The target is a DUF1934 family protein from Savagea.

Target sequence: MEQAIQLKIRSLIQHPGHEPMIEYQKVAGTLFKKARSTYIRYDDRMSGEVIQTTLKVSERELVIFRKGAVTMKLPLTIGLRRAATYSNNGMNMQLESEAERLLVRREEDQYSIDVTYHLYANEDKLGTYELALTYTEATK

Starting minibinder sequence: MKRLLFPPPLKEPEPKDEKKPKKPLMRATNDNGDIYDVYRYYEKEGGKTYPGLLLKLIKKNKKKR

The predicted pose of the binder on its target:
Amino acid sequence: MEQAIQLKIRSLIQHPGHEPMIEYQKVAGTLFKKARSTYIRYDDRMSGEVIQTTLKVSERELVIFRKGAVTMKLPLTIGLRRAATYSNNGMNMQLESEAERLLVRREEDQYSIDVTYHLYANEDKLGTYELALTYTEATK
Amino acid sequence: MKRLLFPPPLKEPEPKDEKKPKKPLMRATNDNGDIYDVYRYYEKEGGKTYPGLLLKLIKKNKKKR
């Protein structure tokens, strides 16, 4: 079942040699629940362009899908490097993604997701990223 | 806001000599099948340094005429 939600999102980006970047967004999104996973979709405008972002949330895994200015699939599991894909301007790269921290919390109808993850190009870390979002599920 | 989330923005080489091609991070392939090496790159803008990824063409795919 699909429902409209309001998301509060904090994004942190740490690239080697650059100061950390923090962005906050309040954005409308959609929530779609399945038996073992929850999907959250919203348009991310942090980059100045629209990047459609879908989070597939399951018990021990978060998969981030992005589509738009960049296209990517990032499966995130704590302590496990997983194959990830990235495409930008027709340039395709296979990366690896690894979650450092993944917290999915629920208090009544309020949910929060906080993930910290790394992206690697072979042996080299490209950056560290944090995505934190909260939303309230429609009434019980 | 032009700072892409991840990874840093891609950039093709400019006619500068310090784009260090010593050790590429990885390889990338475009939709034509051309193969590139990918290097760390830092771009200066307004007194700040921004990370990027520099693409250097290694092999052009010649399957189309």

Every structure and every effect on binding described here is computed, and none has been measured.

## Mutant 1: Met1 to Ile

Changing the binder's Met1 to Ile leaves it about as likely to bind, by the model. Methionine only grazes target Glu23, and isoleucine finds no lasting partner, so this terminal side chain seems to contribute little. The starting design remains the incumbent, the best so far and the base for the next mutant.

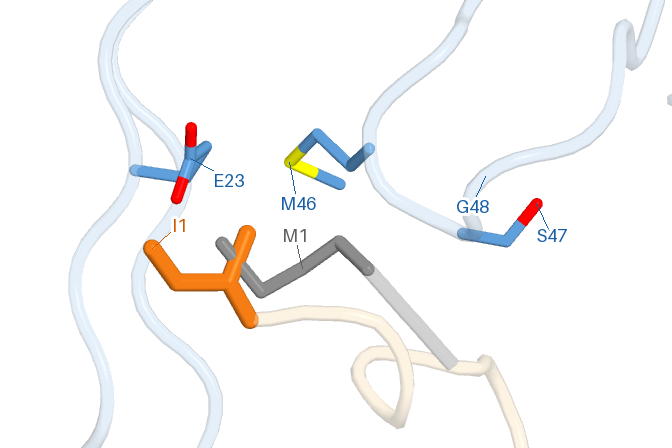
Met1 to Ile near target Glu23, Met46 and Ser47, with the old side chain in gray, the new one in orange and target residues in blue. These views use one predicted model apiece and draw its polar contacts as dashes; the description keeps to bonds found in a majority of the models.

## Mutant 2: positions 6, 38 and 42

Combining Phe6 to Arg, Val38 to Tyr and Tyr42 to Phe lowers the predicted chance of binding. In the incumbent, Phe6 lies against target Arg66, Val38 meets target Met93, and Tyr42 hydrogen-bonds to the backbone of target Pro16. The mutant cannot be placed reliably. Repulsion between arginines, crowding at position 38 and the missing hydroxyl at 42 are all plausible causes.

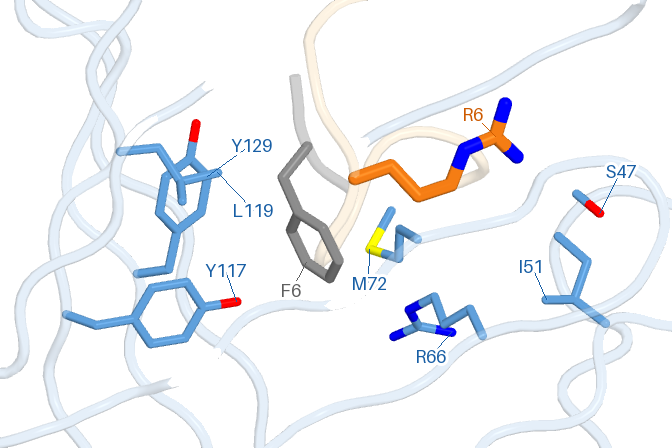
Phe6 to Arg among target Arg66, Met72, Leu119 and Tyr129.

## Mutant 3: Tyr36 to Ile

With Tyr36 to Ile, the model finds binding less likely. The tyrosine, on the binder's second strand, rests against target Met91, and the mutant has no dependable bound arrangement. Aromatic rings pair well with methionine, and a shorter, branched side chain may fail to reach it.

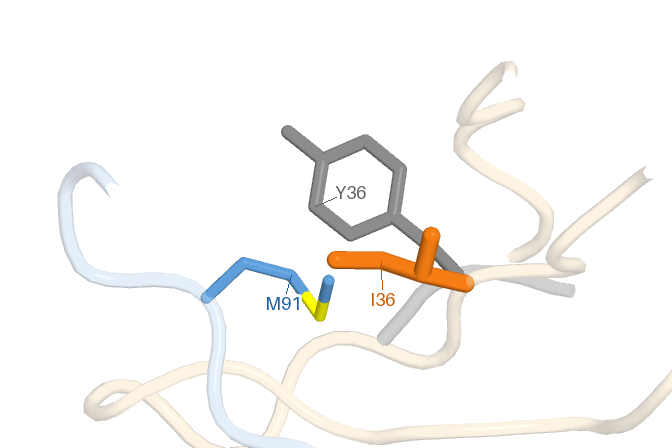
Tyr36 to Ile beside target Met91.

## Mutant 4: Arg3 to His

Arg3 to His makes no real difference to the modelled likelihood of binding. In the binder's opening loop, arginine brushes target Met21 and Ser47, while histidine brushes only Met21. Neither engages the surface much, and the incumbent stays.

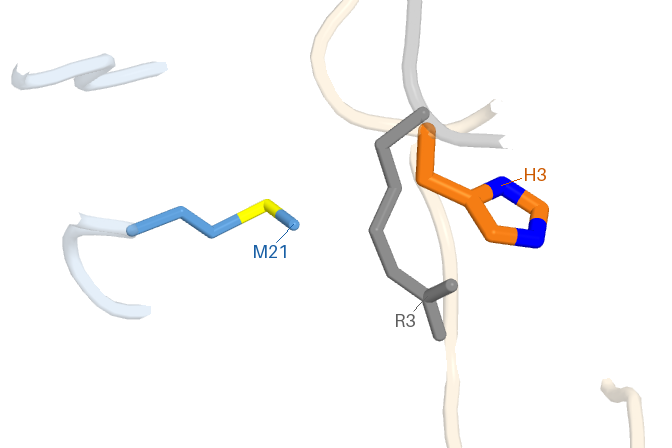
Arg3 to His near target Met21.

## Mutant 5: positions 26, 49 and 53

A mutant carrying Met26 to Phe, Thr49 to Pro and Leu53 to Phe is less likely to bind, by the model. Met26, on the first strand, nestles among target Met93, Gln94, Leu95 and Ala121, where a rigid ring may fit poorly. On the third strand, proline could disturb Thr49's backbone hydrogen bond to target His18, while Leu53 has little contact to lose. The mutant's placement is too uncertain to check these ideas.

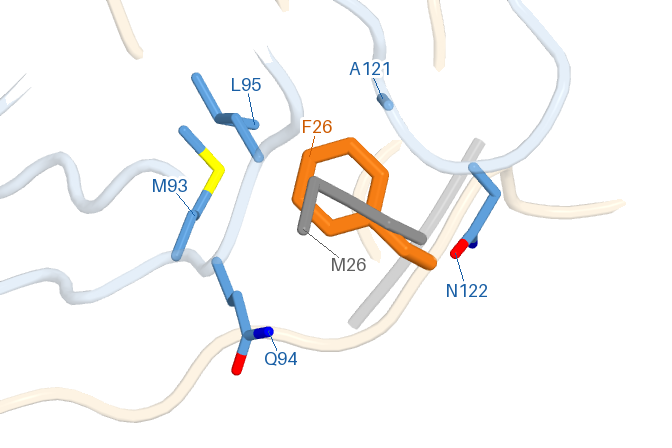
Met26 to Phe, overlaid on the incumbent's pose, with target Met93, Gln94, Leu95 and Ala121.

## Mutant 6: Phe6 to Glu

Changing Phe6 to Glu makes the design more likely to bind, by the model. The phenyl ring sits against target Arg66, Met72, Leu119 and Tyr129. Glutamate keeps contact with Met72 and Tyr129, and adds a salt bridge to Arg66 and a hydrogen bond to target Tyr117.

This largely hydrophobic pocket apparently rewards a side chain that satisfies its polar groups, which also fits the setback with arginine in mutant 2. The Glu6 design becomes the incumbent.

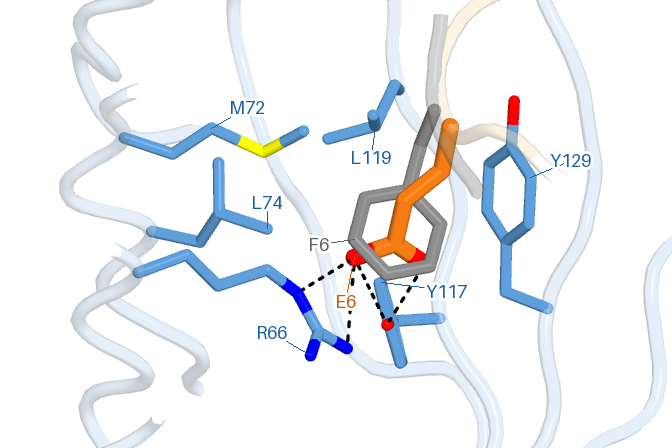
Phe6 to Glu among target Arg66, Met72, Tyr117 and Tyr129.

## Mutant 7: Pro7 to Leu

The predicted chance of binding holds steady with Pro7 to Leu. Both loop residues touch target Tyr86 and Leu126, but leucine exchanges target Leu119 for Met93 and Leu95. Binder Leu10 and Val38 meanwhile lose contact with Tyr86 and Met93, respectively. It looks like an even hydrophobic trade, and Pro7 stays.

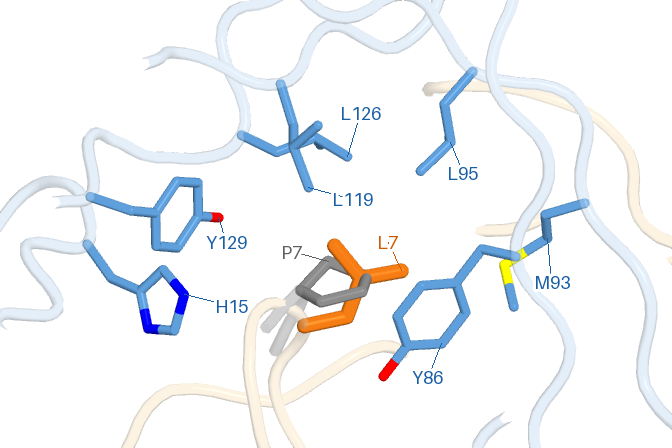
Pro7 to Leu with target Tyr86, Met93, Leu95, Leu119 and Leu126.

## Mutant 8: positions 1, 8 and 36

Together, Met1 to Asn, Pro8 to Leu and Tyr36 to Leu make binding less likely in the model. Asn1 gains backbone hydrogen bonds to target Met46 and Ser47, while Leu8 and Leu36 still reach target His15 and Met91, respectively. However, binder Leu5 loses its backbone hydrogen bond to His15, and binder Ala28 slips off Met91. A looser loop or the missing ring at 36 may outweigh the gains.

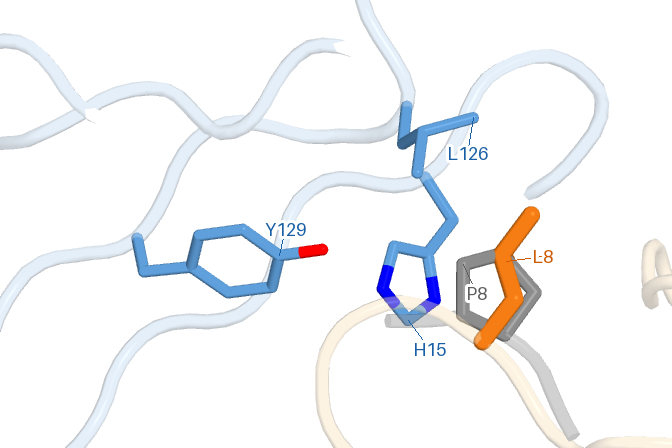
Pro8 to Leu near target His15, Leu126 and Tyr129.

## Mutant 9: positions 23, 49 and 52

Together, Lys23 to Arg, Thr49 to Ile and Gly52 to Val raise the predicted likelihood of binding. Lys23 has no stable partner, whereas arginine reaches from its loop to form a salt bridge with target Asp124. Ile49 only skims target His18 and Val52 makes no lasting contact, though both suit a strand and may steady the binder's sheet. The salt bridge is the most visible gain, but its share cannot be separated out. All three substitutions pass into the new incumbent.

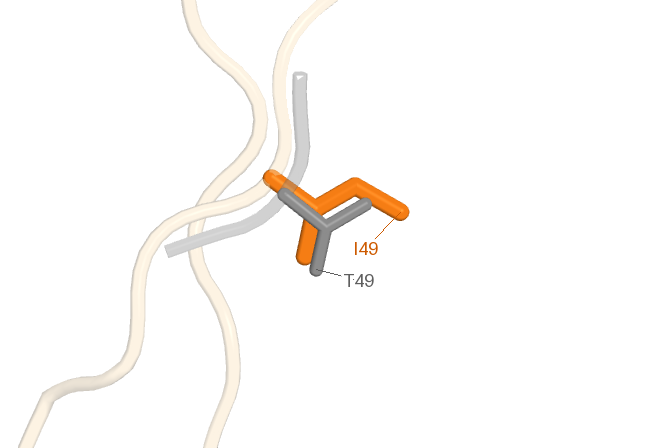
Thr49 to Ile, with no target residue near enough to be shown.

## Mutant 10: positions 6, 10 and 55

The model judges a mutant with Glu6 to Asp, Leu10 to Phe and Leu55 to Trp less likely to bind. Aspartate preserves the salt bridge to target Arg66 and the hydrogen bond to target Tyr117. Phe10 gives up target Asn88, and Trp55 still meets target Met91. Nearby, binder Ala28 loses target Met91 and Met93, suggesting that the larger rings disturb this patch, though the shorter acid may also cost something.

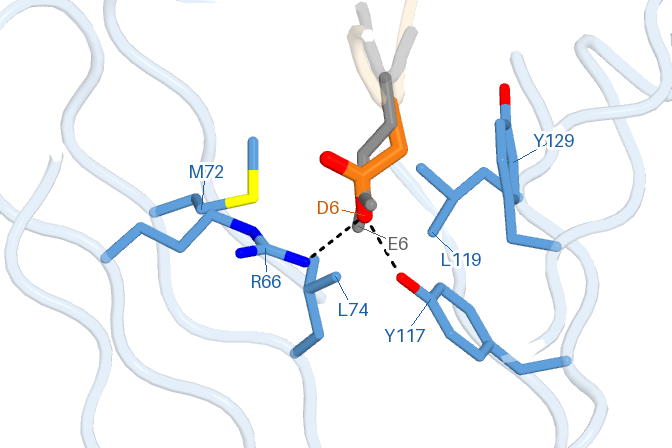
Glu6 to Asp with target Arg66, Tyr117 and Tyr129.

## Mutant 11: positions 7, 28 and 29

With Pro7 to Phe, Ala28 to Leu and Thr29 to Tyr, binding becomes far less likely, by the model. Phe7 reaches the same target residues as the tolerated leucine in mutant 7, and positions 28 and 29 keep their partners. Binder Leu10, however, loses target Tyr86 and Met91. Added bulk may displace it, but the contacts do not fully explain so large a drop.

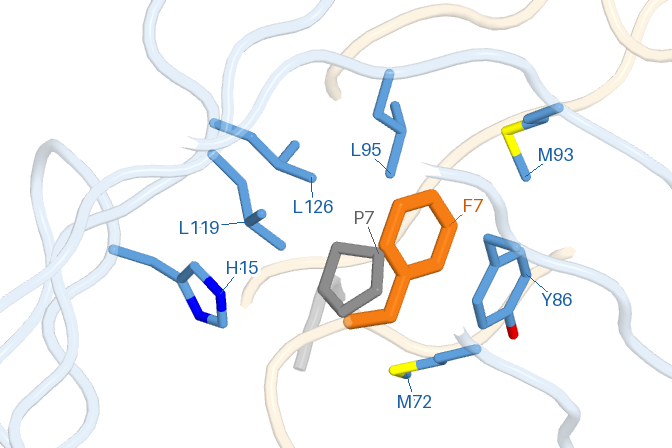
Pro7 to Phe among target Tyr86, Met93, Leu95 and Leu126.

## Mutant 12: positions 25, 38 and 55

Leu25 to Val, Val38 to Pro and Leu55 to Phe sharply reduce the predicted chance of binding. The original residues, one on each strand, lie against target Asp124, Met93 and Met91, respectively, and no trustworthy complex emerges for the mutant. Proline is a natural suspect because it lacks the backbone NH used in strand pairing, but it is not tested alone.

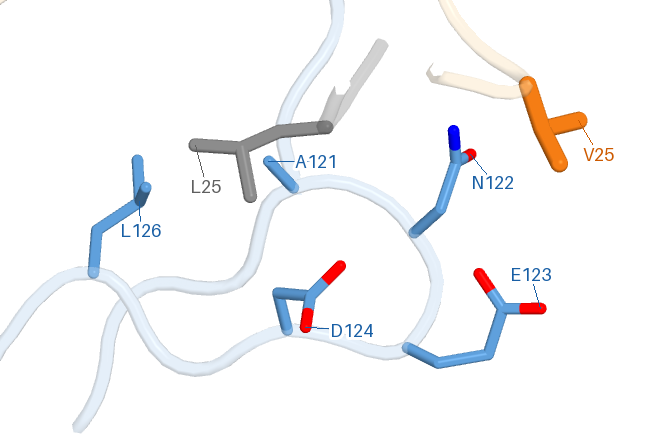
Leu25 to Val, overlaid on the incumbent's pose, near target Asn122 and Asp124.

## Mutant 13: Leu55 to Asn

Leu55 to Asn leaves the design far less likely to bind, by the model. Leucine presses against target Met91 from the third strand, while polar asparagine hardly reaches it. Binder Leu10, Ala28 and Tyr36 also surround this methionine, so the substitution probably opens a gap in an important hydrophobic socket.

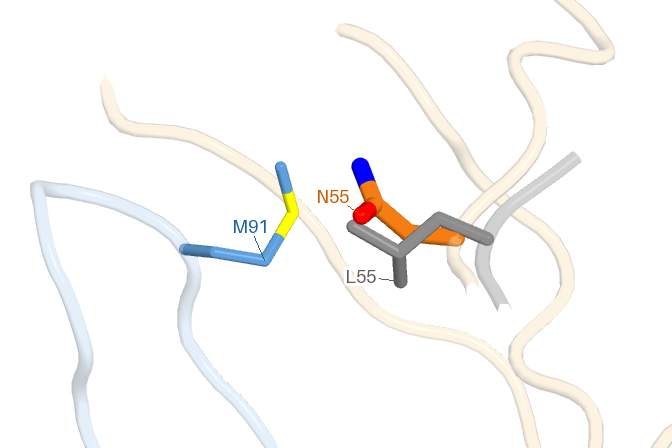
Leu55 to Asn beside target Met91.

## Mutant 14: Arg3 to Tyr

With Arg3 to Tyr, the model finds binding more likely. Like arginine, tyrosine only grazes target Met21, and it adds a faint touch on target His15. The clearer changes are elsewhere: binder Met1 and Lys2 form backbone hydrogen bonds with target Met46 and Ser47, and binder Pro7 reaches target Leu95.

Tyrosine may help the loop settle in a way histidine does not, although its own contacts explain little. This mutant takes over as the incumbent.

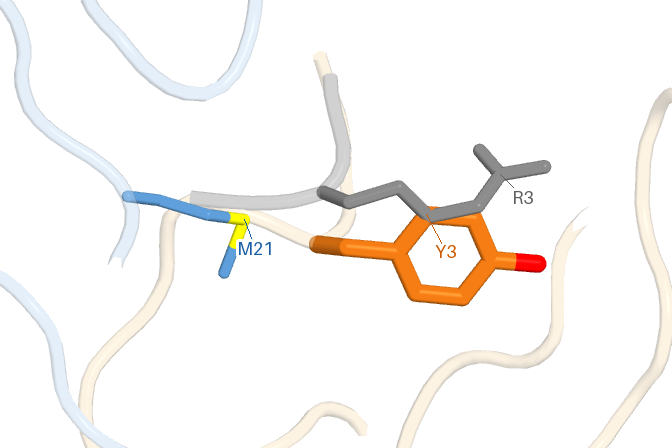
Arg3 to Tyr near target Met21.

## Mutant 15: positions 4, 10 and 36

Combining Leu4 to Ile, Leu10 to Gln and Tyr36 to Trp gives a design predicted to be less likely to bind. Ile4 keeps leucine's partners, Trp36 stays on target Met91, and Gln10 even adds a hydrogen bond to the backbone of target Asn88. The contacts offer no clear cause, though a polar amide beside Met91 may be unfavorable.

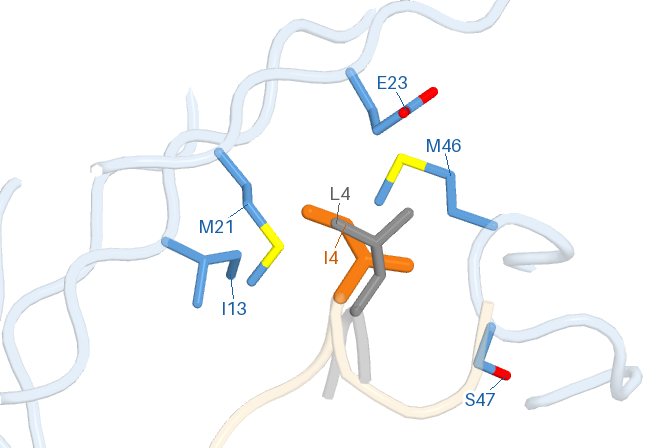
Leu4 to Ile among target Ile13, Met21, Glu23 and Met46.

## Mutant 16: Leu4 to Pro

After Leu4 to Pro, the modelled likelihood of binding falls steeply. Leucine fits among target Ile13, Met21, Glu23 and Met46, whereas proline merely skims target Ile13 and Ser47. The backbone hydrogen bonds from binder Met1 and Lys2 also disappear. Proline probably both removes a hydrophobic anchor and bends the end of the chain out of position.

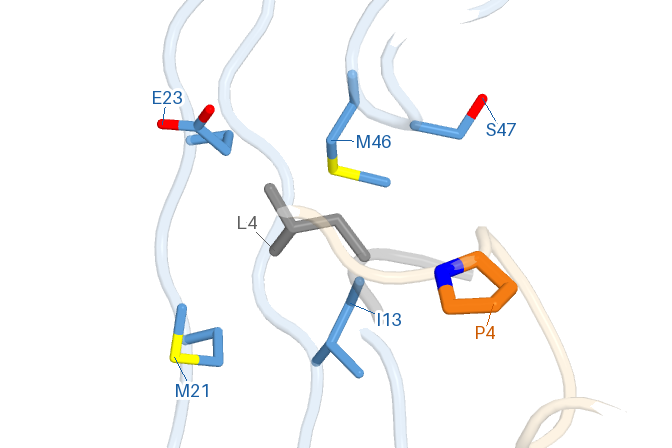
Leu4 to Pro with target Ile13, Met21, Met46 and Ser47.

## Mutant 17: Lys62 to Pro

Lys62 to Pro leaves the design about as likely to bind as the incumbent, by the model. Neither residue makes sustained contact with the target from the binder's tail, which probably explains why proline is tolerated here. Lys62 is retained.

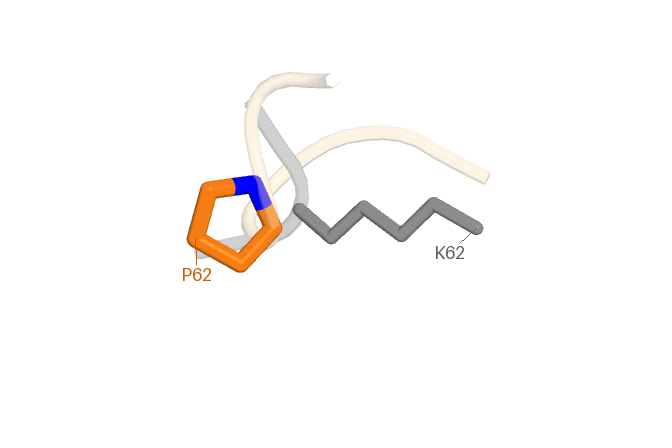
Lys62 to Pro, with no target residue close enough to appear.

## Mutant 18: Thr29 to Val

Changing Thr29 to Val has no appreciable effect on the predicted chance of binding. This first-strand position hydrogen-bonds to target Asn92 through its backbone, and valine does the same. The threonine hydroxyl appears dispensable, and the incumbent stands.

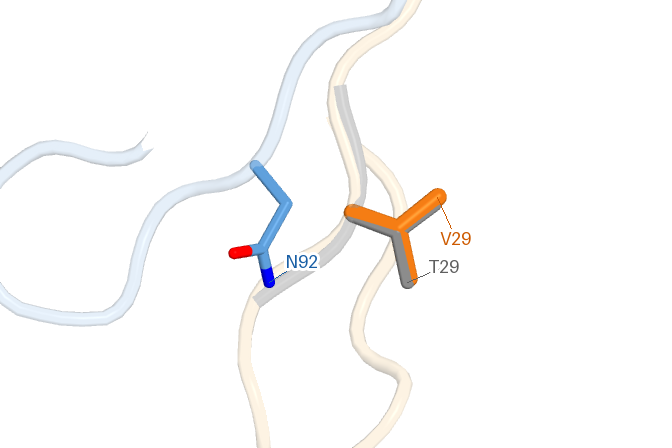
Thr29 to Val beside target Asn92.

## What this target wants

The best design is mutant 14, which carries Arg3 to Tyr, Phe6 to Glu, Lys23 to Arg, Thr49 to Ile and Gly52 to Val. By the model, it is far more likely to bind than the starting design, and its interface is predicted with confidence.

Final sequence: MKYLLEPPPLKEPEPKDEKKPKRPLMRATNDNGDIYDVYRYYEKEGGKIYPVLLLKLIKKNKKKR

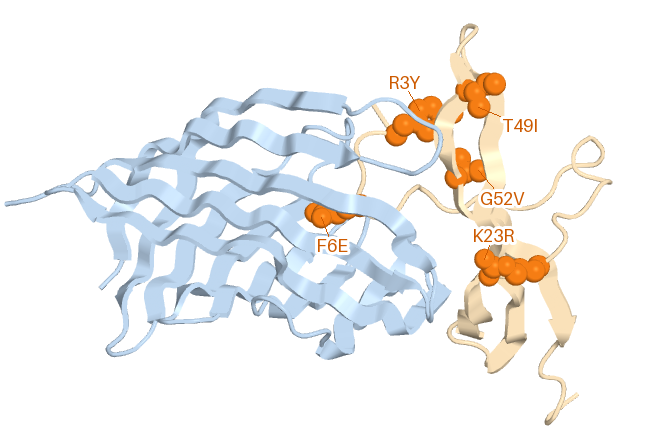
The final complex, with the target in pale blue, the binder in pale orange and the side chains that differ from the start as orange spheres.

In the binder's opening loop, the predictions favor glutamate at 6, paired with target Arg66 and Tyr117, and leucine at 4, against target Ile13, Met21 and Met46. Tyrosine at 3 helps, perhaps indirectly, and position 7 accepts proline or leucine.

Around target Met91 and Met93, they favor a snug hydrophobic surface built from binder Leu10, Met26, Ala28, Tyr36, Val38 and Leu55. Single substitutions support Tyr36 and Leu55 most directly. Beside this patch, position 29 pairs with target Asn92 through its backbone and takes threonine or valine. Arg23, facing target Asp124, is favored as part of a set with the strand-friendly Ile49 and Val52.

The predictions argue against proline at 4, isoleucine at 36 and polar asparagine at 55. With less certainty, since these come only in combinations, they also discourage positive charge at 6, proline within the strands and extra bulk around the target's Met91 and Met93.